Tuning a nanobody against a PaREP1/PaREP8 domain protein

The target is a PaREP1/PaREP8 domain-containing protein from Thermoprotei: MVWKLVEEKPLDEADEANLRELAWATGWSVDDVVDDLRNGWGDPLGRVDRYREMFERYYREALELVDRDARQAAEKLWGAVTALVKLHASLKRVFFAWWDHGKLYNYVTHNVEEEHRELFYHLLMTGRELHRYFYEGDLDRDTFINFWNKAVKLLEEAKEVVYRLSAKAVQKE

The starting binder is a 115-residue nanobody: QVQLQESGGGLVQAGGSLRLSCAASGSTFSDYLVTWYRQAPGKQREWVATMLDDGTKIYASSVEGRFTLSRDNAKNTVYLQMNSLKPEDTAVYYCNLDKGRDDYWGQGTQVTVSS

Predicted complex (target, then binder):
Amino acid sequence: MVWKLVEEKPLDEADEANLRELAWATGWSVDDVVDDLRNGWGDPLGRVDRYREMFERYYREALELVDRDARQAAEKLWGAVTALVKLHASLKRVFFAWWDHGKLYNYVTHNVEEEHRELFYHLLMTGRELHRYFYEGDLDRDTFINFWNKAVKLLEEAKEVVYRLSAKAVQKE
Amino acid sequence: QVQLQESGGGLVQAGGSLRLSCAASGSTFSDYLVTWYRQAPGKQREWVATMLDDGTKIYASSVEGRFTLSRDNAKNTVYLQMNSLKPEDTAVYYCNLDKGRDDYWGQGTQVTVSS
Repeated sequence: MVWKLVEEKPLDEADEANLRELAWATGWSVDDVVDDLRNGWGDPLGRVDRYREMFERYYREALELVDRDARQAAEKLWGAVTALVKLHASLKRVFFAWWDHGKLYNYVTHNVEEEHRELFYHLLMTGRELHRYFYEGDLDRDTFINFWNKAVKLLEEAKEVVYRLSAKAVQKE
Repeated sequence: QVQLQESGGGLVQAGGSLRLSCAASGSTFSDYLVTWYRQAPGKQREWVATMLDDGTKIYASSVEGRFTLSRDNAKNTVYLQMNSLKPEDTAVYYCNLDKGRDDYWGQGTQVTVSS
């Protein structure tokens, strides 16, 4: 699949199924997944601006949707969480070609500073609950609001950590 | 189809211990993230502890040092050893298996810690 995207060759049915699986896992649009697979092979620092843009867009969309489409807002917030982790990885020069939920937690264990690991684990766990809600629709309004408020608080804290790292990387140029 | 069954809950006095079990049928734990959650009445479901697919164990700060994960692959069972229990640990405890699209839950087991 990846070499076909890089060389712009036709995708077969198995490739399209793999794209849908990645879009499901990330909370990203298929177009954003395709872009990452095509362009994610170079220096990880070359992806920083793209992952920041993705994070900010998904986060903004989530906040815009929360009052009128809670399930879509939950999925957009999950996409923001996963984009923020990819942004952190790019700033640390860690290469991500493939991923699933287990690889996100393993990434945090090995690459996030010890003082921030619990924050990122909670962010991933809470974001995963919102990801489940998008597909299952099984939370009542009060429970959703409580998960949502916790997720937003965690995401703002994690954003500060990552943006501080981003500011240092830009200044060192 | 994977089915999960939690057991080992019960009533215990503060300071006591319980061991929860999560047994799976229809699949193995070896490639899954195995998570314990808990939910007290009127509260949001709370993450407690996770065993990663490589065997790494992570804990919420509220339980670290008191709770310990372990697994027995031959019995296809994960355990949560809960020591130094406090009234705030009172909840229904749920086991979750997560890998990609696979997301399985048990029915839960009640833990009640009396003061």

Residues are numbered sequentially along each chain, without an antibody numbering scheme. Every structure and binding outcome here is a computed prediction, not a measurement.

The site is mostly helical. It offers the target's Tyr105, Tyr121 and Met125 for packing, the charged Arg128, Glu129 and Arg132, and a patch pairing Glu21 with Trp24. The nanobody meets it with both its CDR loops and its framework. Each step makes one or two swaps in the template, meaning the best design so far, and is compared with it.

1. The binder's Leu33, in CDR1, rests on target His101, Gly102 and Tyr105, and its Asp103, in CDR3, forms salt bridges with target Arg128 and Arg132. Is L33H with D103Y positive, negative or null for affinity? Strongly negative, the prediction says. No reliable binding pose emerges. Losing the acid is a plausible cause, but the more polar histidine could also matter.

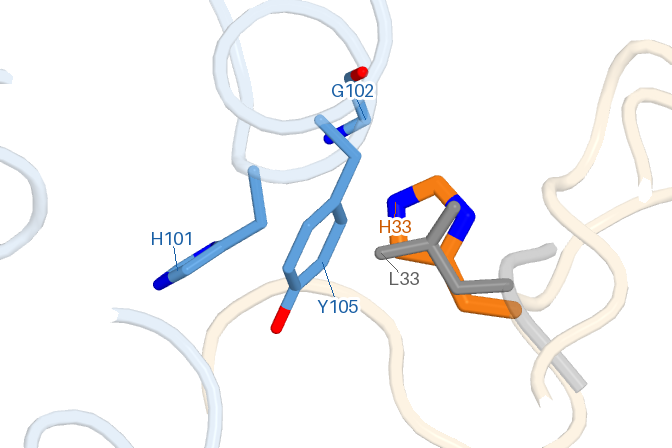
L33H beside target His101, Gly102 and Tyr105, with the old side chain gray, the new one orange and target residues blue. These views use one predicted model apiece and draw its polar contacts as dashes; a bond that most other predictions lack is treated as absent in the text.

2. What happens to affinity when L33I and D103T alter that same packing residue and acid? Predicted affinity falls sharply, and the binder's placement becomes uncertain. Isoleucine keeps position 33 hydrophobic, so suspicion leans toward the missing charge, although neither swap is tested alone.

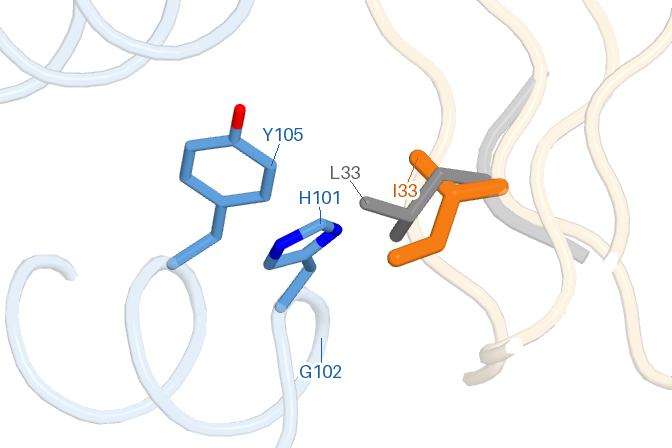
L33I laid onto the earlier pose, with target His101, Gly102 and Tyr105.

3. Binder Asp54, in CDR2, only grazes target Asn106 and His110, as binder Asn96, in CDR3, does target Arg132. Should D54N with N96R count as a gain of binding? No, it is predicted to lose heavily, with no dependable pose. One possibility is that the target's own arginines repel the new one.

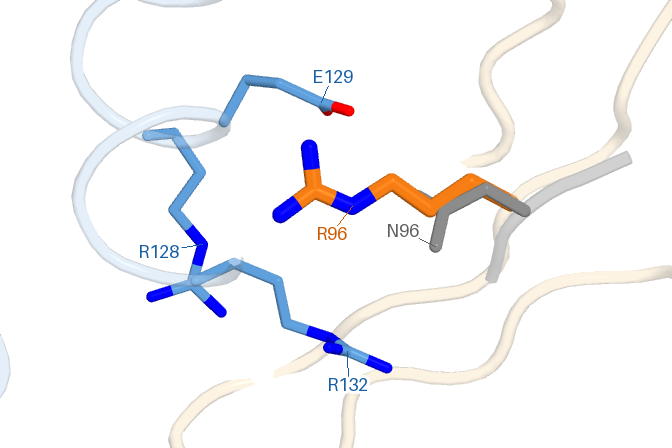
N96R with target Arg128, Glu129 and Arg132.

4. In CDR2, the binder's Ile58 leans on target Tyr121. Does I58L help affinity, hurt it or leave it alone? Most likely it hurts a great deal, as the predicted complex is no longer well defined. Leucine just moves a branch along the side chain, so shape may matter here, but the contacts do not explain so large a drop.

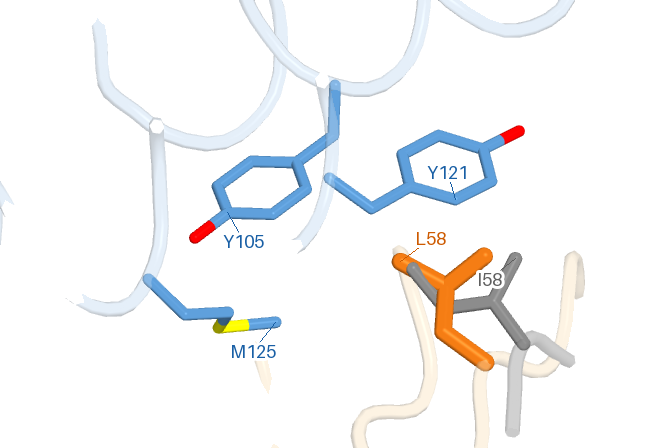
I58L with target Tyr105, Tyr121 and Met125.

5. Binder Arg101, in CDR3, pairs with target Glu21 and lies against Trp24, while binder Asn96 brushes target Arg132. How does affinity respond to N96Q with R101K? Computed affinity drops steeply, and no trustworthy pose remains. Lysine keeps the charge but lacks the flat guanidinium group that suits a tryptophan ring. The longer glutamine may share the blame.

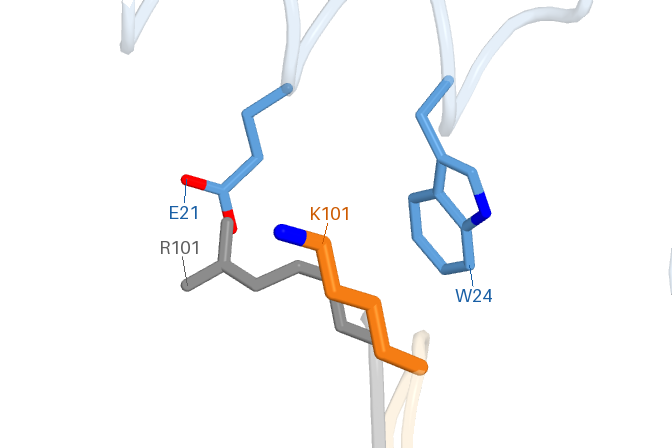
R101K with target Glu21 and Trp24.

6. The binder's Leu52, in CDR2, touches target Tyr105, and its Asp98, in CDR3, forms a salt bridge with target Arg128. Does L52F with D98Q gain binding? No, predicted binding is far weaker and the pose is unresolved. The ring may crowd its neighbors, or glutamine may give up the salt bridge for nothing in return.

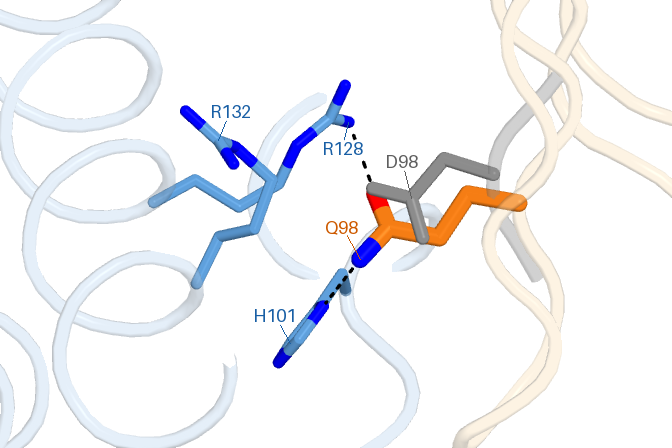
D98Q with target His101, Arg128 and Arg132.

7. Binder Asn96 lies at the edge of target Arg132, and binder Asp103 pairs with both that arginine and Arg128. How does N96W with D103G rate for affinity? Very negative in the prediction, which yields no convincing pose. Added bulk, lost charge and a floppier CDR3 are all possible causes.

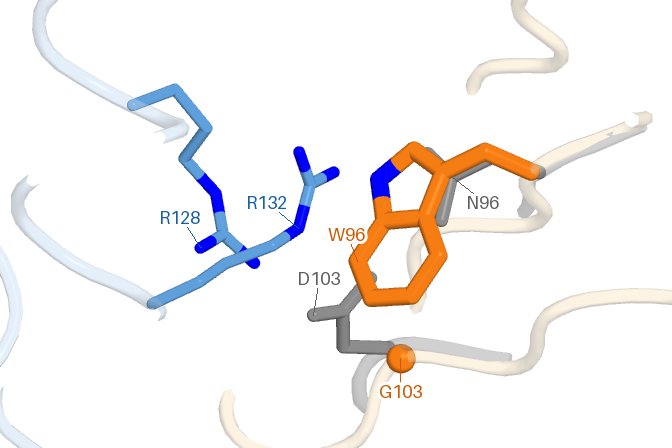
D103G and N96W laid onto the earlier pose, with target Arg128 and Arg132.

8. What happens when I58L and D103Y together change the binder's contact with target Tyr121 and its salt bridges to Arg128 and Arg132? Expected affinity plunges, and the binder has no clear placement. I58L was damaging alone in step 4, so this says little about the tyrosine.

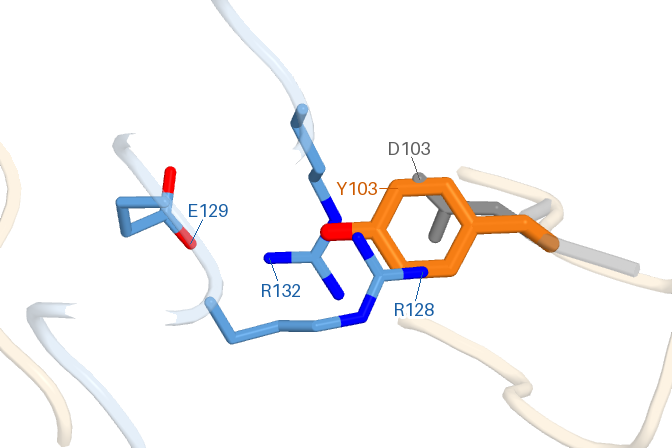
D103Y laid onto the earlier pose, with target Arg128, Glu129 and Arg132.

9. The binder's Lys57, in CDR2, makes no lasting contact with the target. Should K57L be considered a gain of binding? Yes, it gains predicted binding and enters the template. Leucine makes no lasting contact either, so the interface offers no direct explanation. An effect on the loop's shape is one guess.

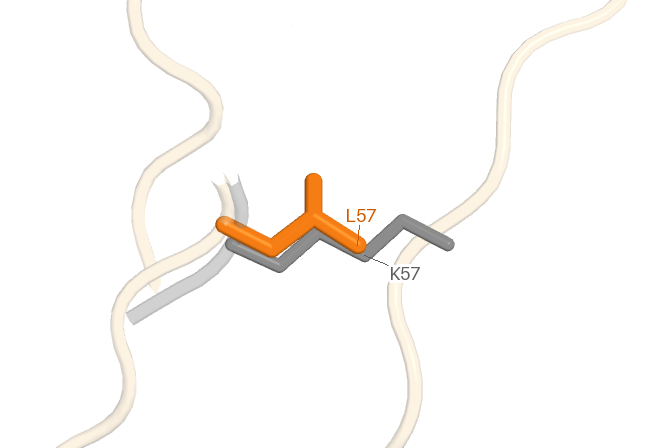
K57L, with no target residue close enough to be drawn.

10. In this template, binder Ile58 rests on target Tyr121, and binder Asp98 pairs with target Arg128 and Arg132. Is I58D with D98L positive, negative or null? Strongly positive for predicted affinity, and both swaps are kept. Asp58 still lies against Tyr121 and adds a hydrogen bond to it, while Leu98 nestles against target Gly102, Tyr105 and Arg128. The pose shifts. Binder Tyr37 gains a hydrogen bond to target Tyr105 and contact with Met125, and binder Gln44 reaches target Lys150. Meanwhile, binder Arg45 loses its salt bridge to target Glu129, and binder Trp47 leaves target His122 and Met125. A polar partner for the tyrosine and new nonpolar packing seem to outweigh the lost salt bridges, though neither swap can be credited alone.

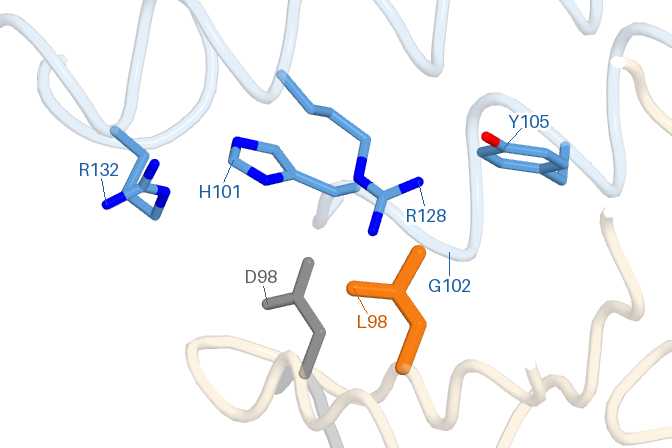
D98L with target His101, Gly102, Tyr105, Arg128 and Arg132.

11. Binder Arg101 still holds target Glu21 and Trp24. What does R101Y do to affinity? Predicted affinity falls a long way. The binder adopts a different pose, with the tyrosine against target Lys153 and Glu157. This single swap suggests that arginine's mix of charge and flat surface helps anchor the binder.

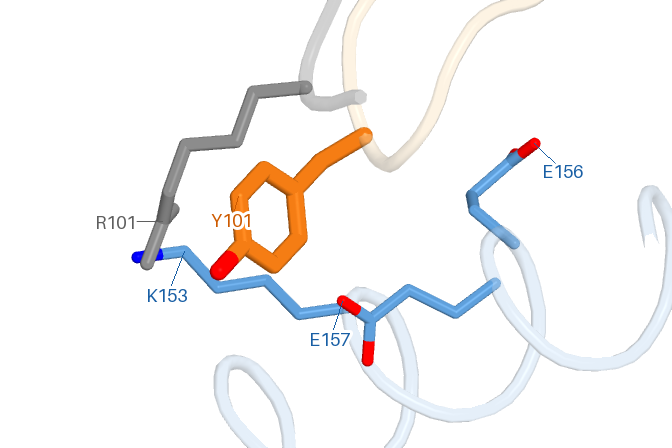
R101Y with target Lys153, Glu156 and Glu157, the old binder laid onto the new pose.

12. Binder Leu33 touches target Gly102 and Tyr105, and binder Leu52 fits among target Tyr105, Asn106, Thr109 and His110. Is L33Y with L52R a gain of binding? No, a large loss is predicted, without a credible pose. Both replacements are bigger and more polar, which probably suits these close contacts poorly.

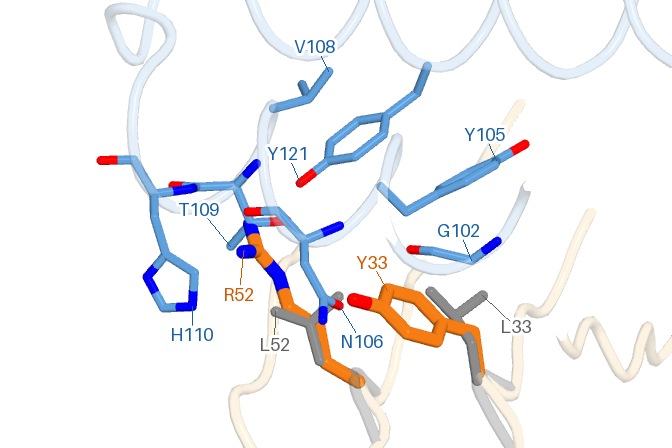
L52R and L33Y laid onto the earlier pose, near target Gly102, Tyr105, Asn106, Thr109 and His110.

13. Neither the binder's Val34, in CDR1, nor its Thr50, in CDR2, now touches the target consistently. How does V34T with T50L rate? Positive for predicted affinity, and both join the template. Leu50 reaches target Tyr121, while Thr34 has no regular partner. Binder Trp47 regains target His122, binder Asp54 hydrogen-bonds to target His110, and binder Leu33 slips off target Gly102. Covering more of the tyrosine is an appealing explanation, but Thr34 may help indirectly.

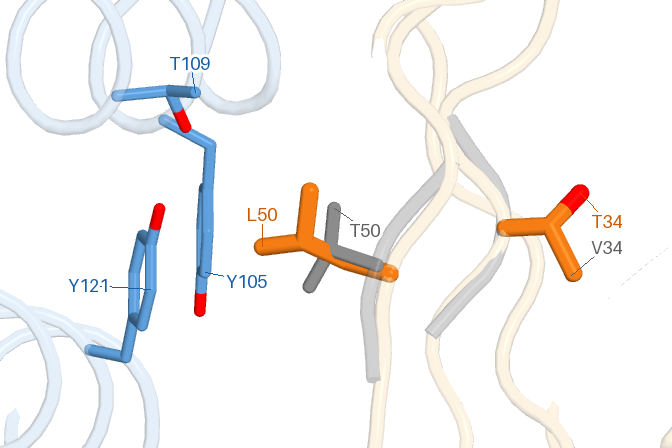
T50L and V34T with target Tyr105, Thr109 and Tyr121.

14. Binder Asp53, in CDR2, forms a salt bridge with target Lys103 and a hydrogen bond with Asn106. Binder Gly100, in CDR3, has a backbone hydrogen bond to target Asp100. Where does affinity go with D53Y and G100Y? Far down in the prediction, leaving the pose in doubt. The swaps remove a charge pair and put a ring where the loop may need glycine's small size.

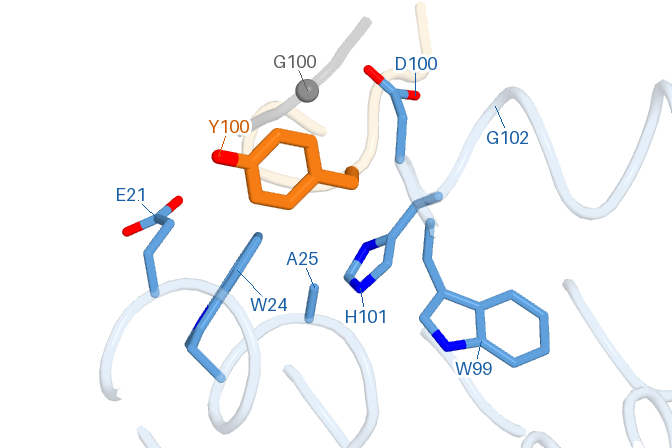
G100Y laid onto the earlier pose, near target Trp24, Trp99, Asp100 and His101.

15. Binder Leu33 sits on target Tyr105, and binder Arg101 on target Glu21 and Trp24. Does L33V with R101V gain binding? No, modelled binding is much weaker. In a shifted pose, Val33 touches target Gly102 instead, and Val101 target Ala25. Binder Trp47, Asn96 and Leu98 lose their contacts with target His122, Arg128 and Gly102, respectively. Losing the arginine anchor would fit step 11, though shortening residue 33 may add to the cost.

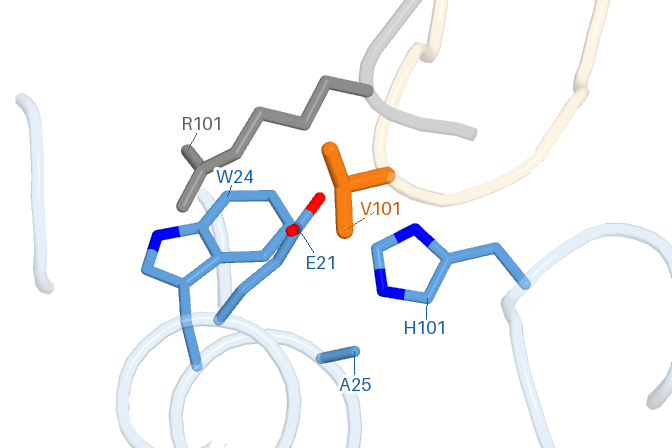
R101V with target Glu21, Trp24, Ala25 and His101.

16. Binder Asp58 hydrogen-bonds to target Tyr121, and binder Leu98 lies among target His101, Gly102, Tyr105 and Arg128. Is D58E with L98I positive, negative or null? Heavily negative for computed affinity, with no settled pose. Both swaps conserve chemistry, which suggests that length or branching matters at one position or both.

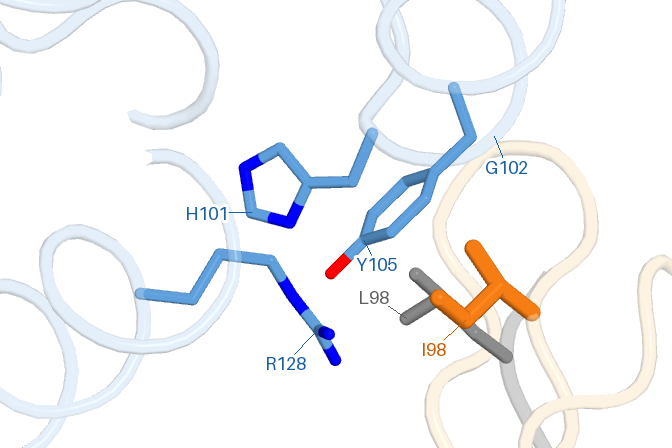
L98I with target His101, Gly102, Tyr105 and Arg128.

17. What happens to affinity when L33F alone replaces the binder's leucine on target Tyr105? Predicted affinity falls, so the template stands. The ring contacts target Gly102, Lys103 and Asn106 instead. Binder Asp53 loses its hydrogen bond to target Asn106, and binder Asp54 and Thr56 lose their hold on target His110. The extra bulk appears to disturb CDR2's fit.

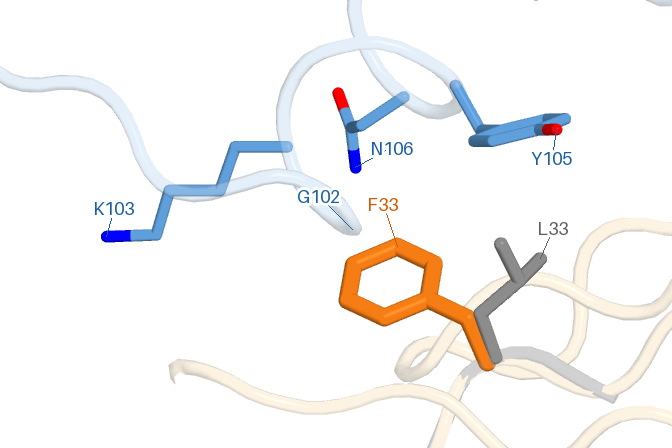
L33F with target Gly102, Lys103, Tyr105 and Asn106.

The best design overall comes from step 13 and carries V34T, T50L, K57L, I58D and D98L. Its interface is modelled with confidence, and it is predicted to bind far better than the start: QVQLQESGGGLVQAGGSLRLSCAASGSTFSDYLTTWYRQAPGKQREWVALMLDDGTLDYASSVEGRFTLSRDNAKNTVYLQMNSLKPEDTAVYYCNLLKGRDDYWGQGTQVTVSS

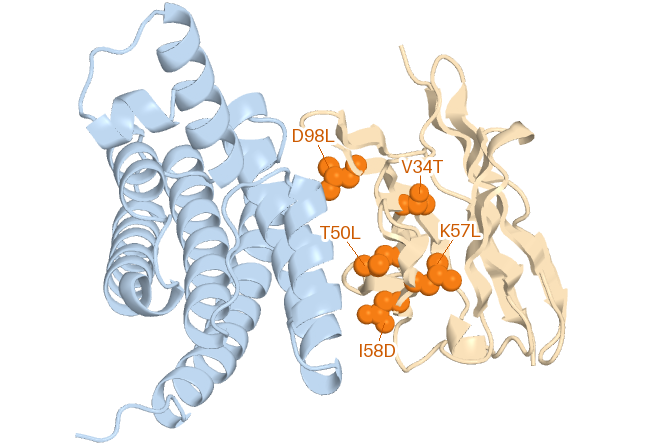
The final complex, with the target pale blue, the binder pale orange and side chains that differ from the start as orange spheres.

The predictions favor a binder with arginine at 101, facing target Glu21 and Trp24, and leucines at 33, 52 and 98 around target Tyr105. At target Tyr121, they favor a leucine at binder position 50 and a short hydrogen-bonding aspartate at 58, though each arrived with a second swap. Leucine at binder position 57 helps for reasons the contacts do not show.

Around this core, the favored design keeps Asp53 and Asp103 opposite target Lys103 and Arg128, and Gly100 beside target Asp100, all tested only in paired swaps. Its framework residues Tyr37, Arg45, Trp47 and Ser61 line the target helix from Glu118 to Met125.

The predictions argue against an aromatic ring at binder position 33, replacing Arg101, or removing those acids. They also warn against assuming that a similar side chain is safe, since even isoleucine to leucine at 58 carries a large predicted cost.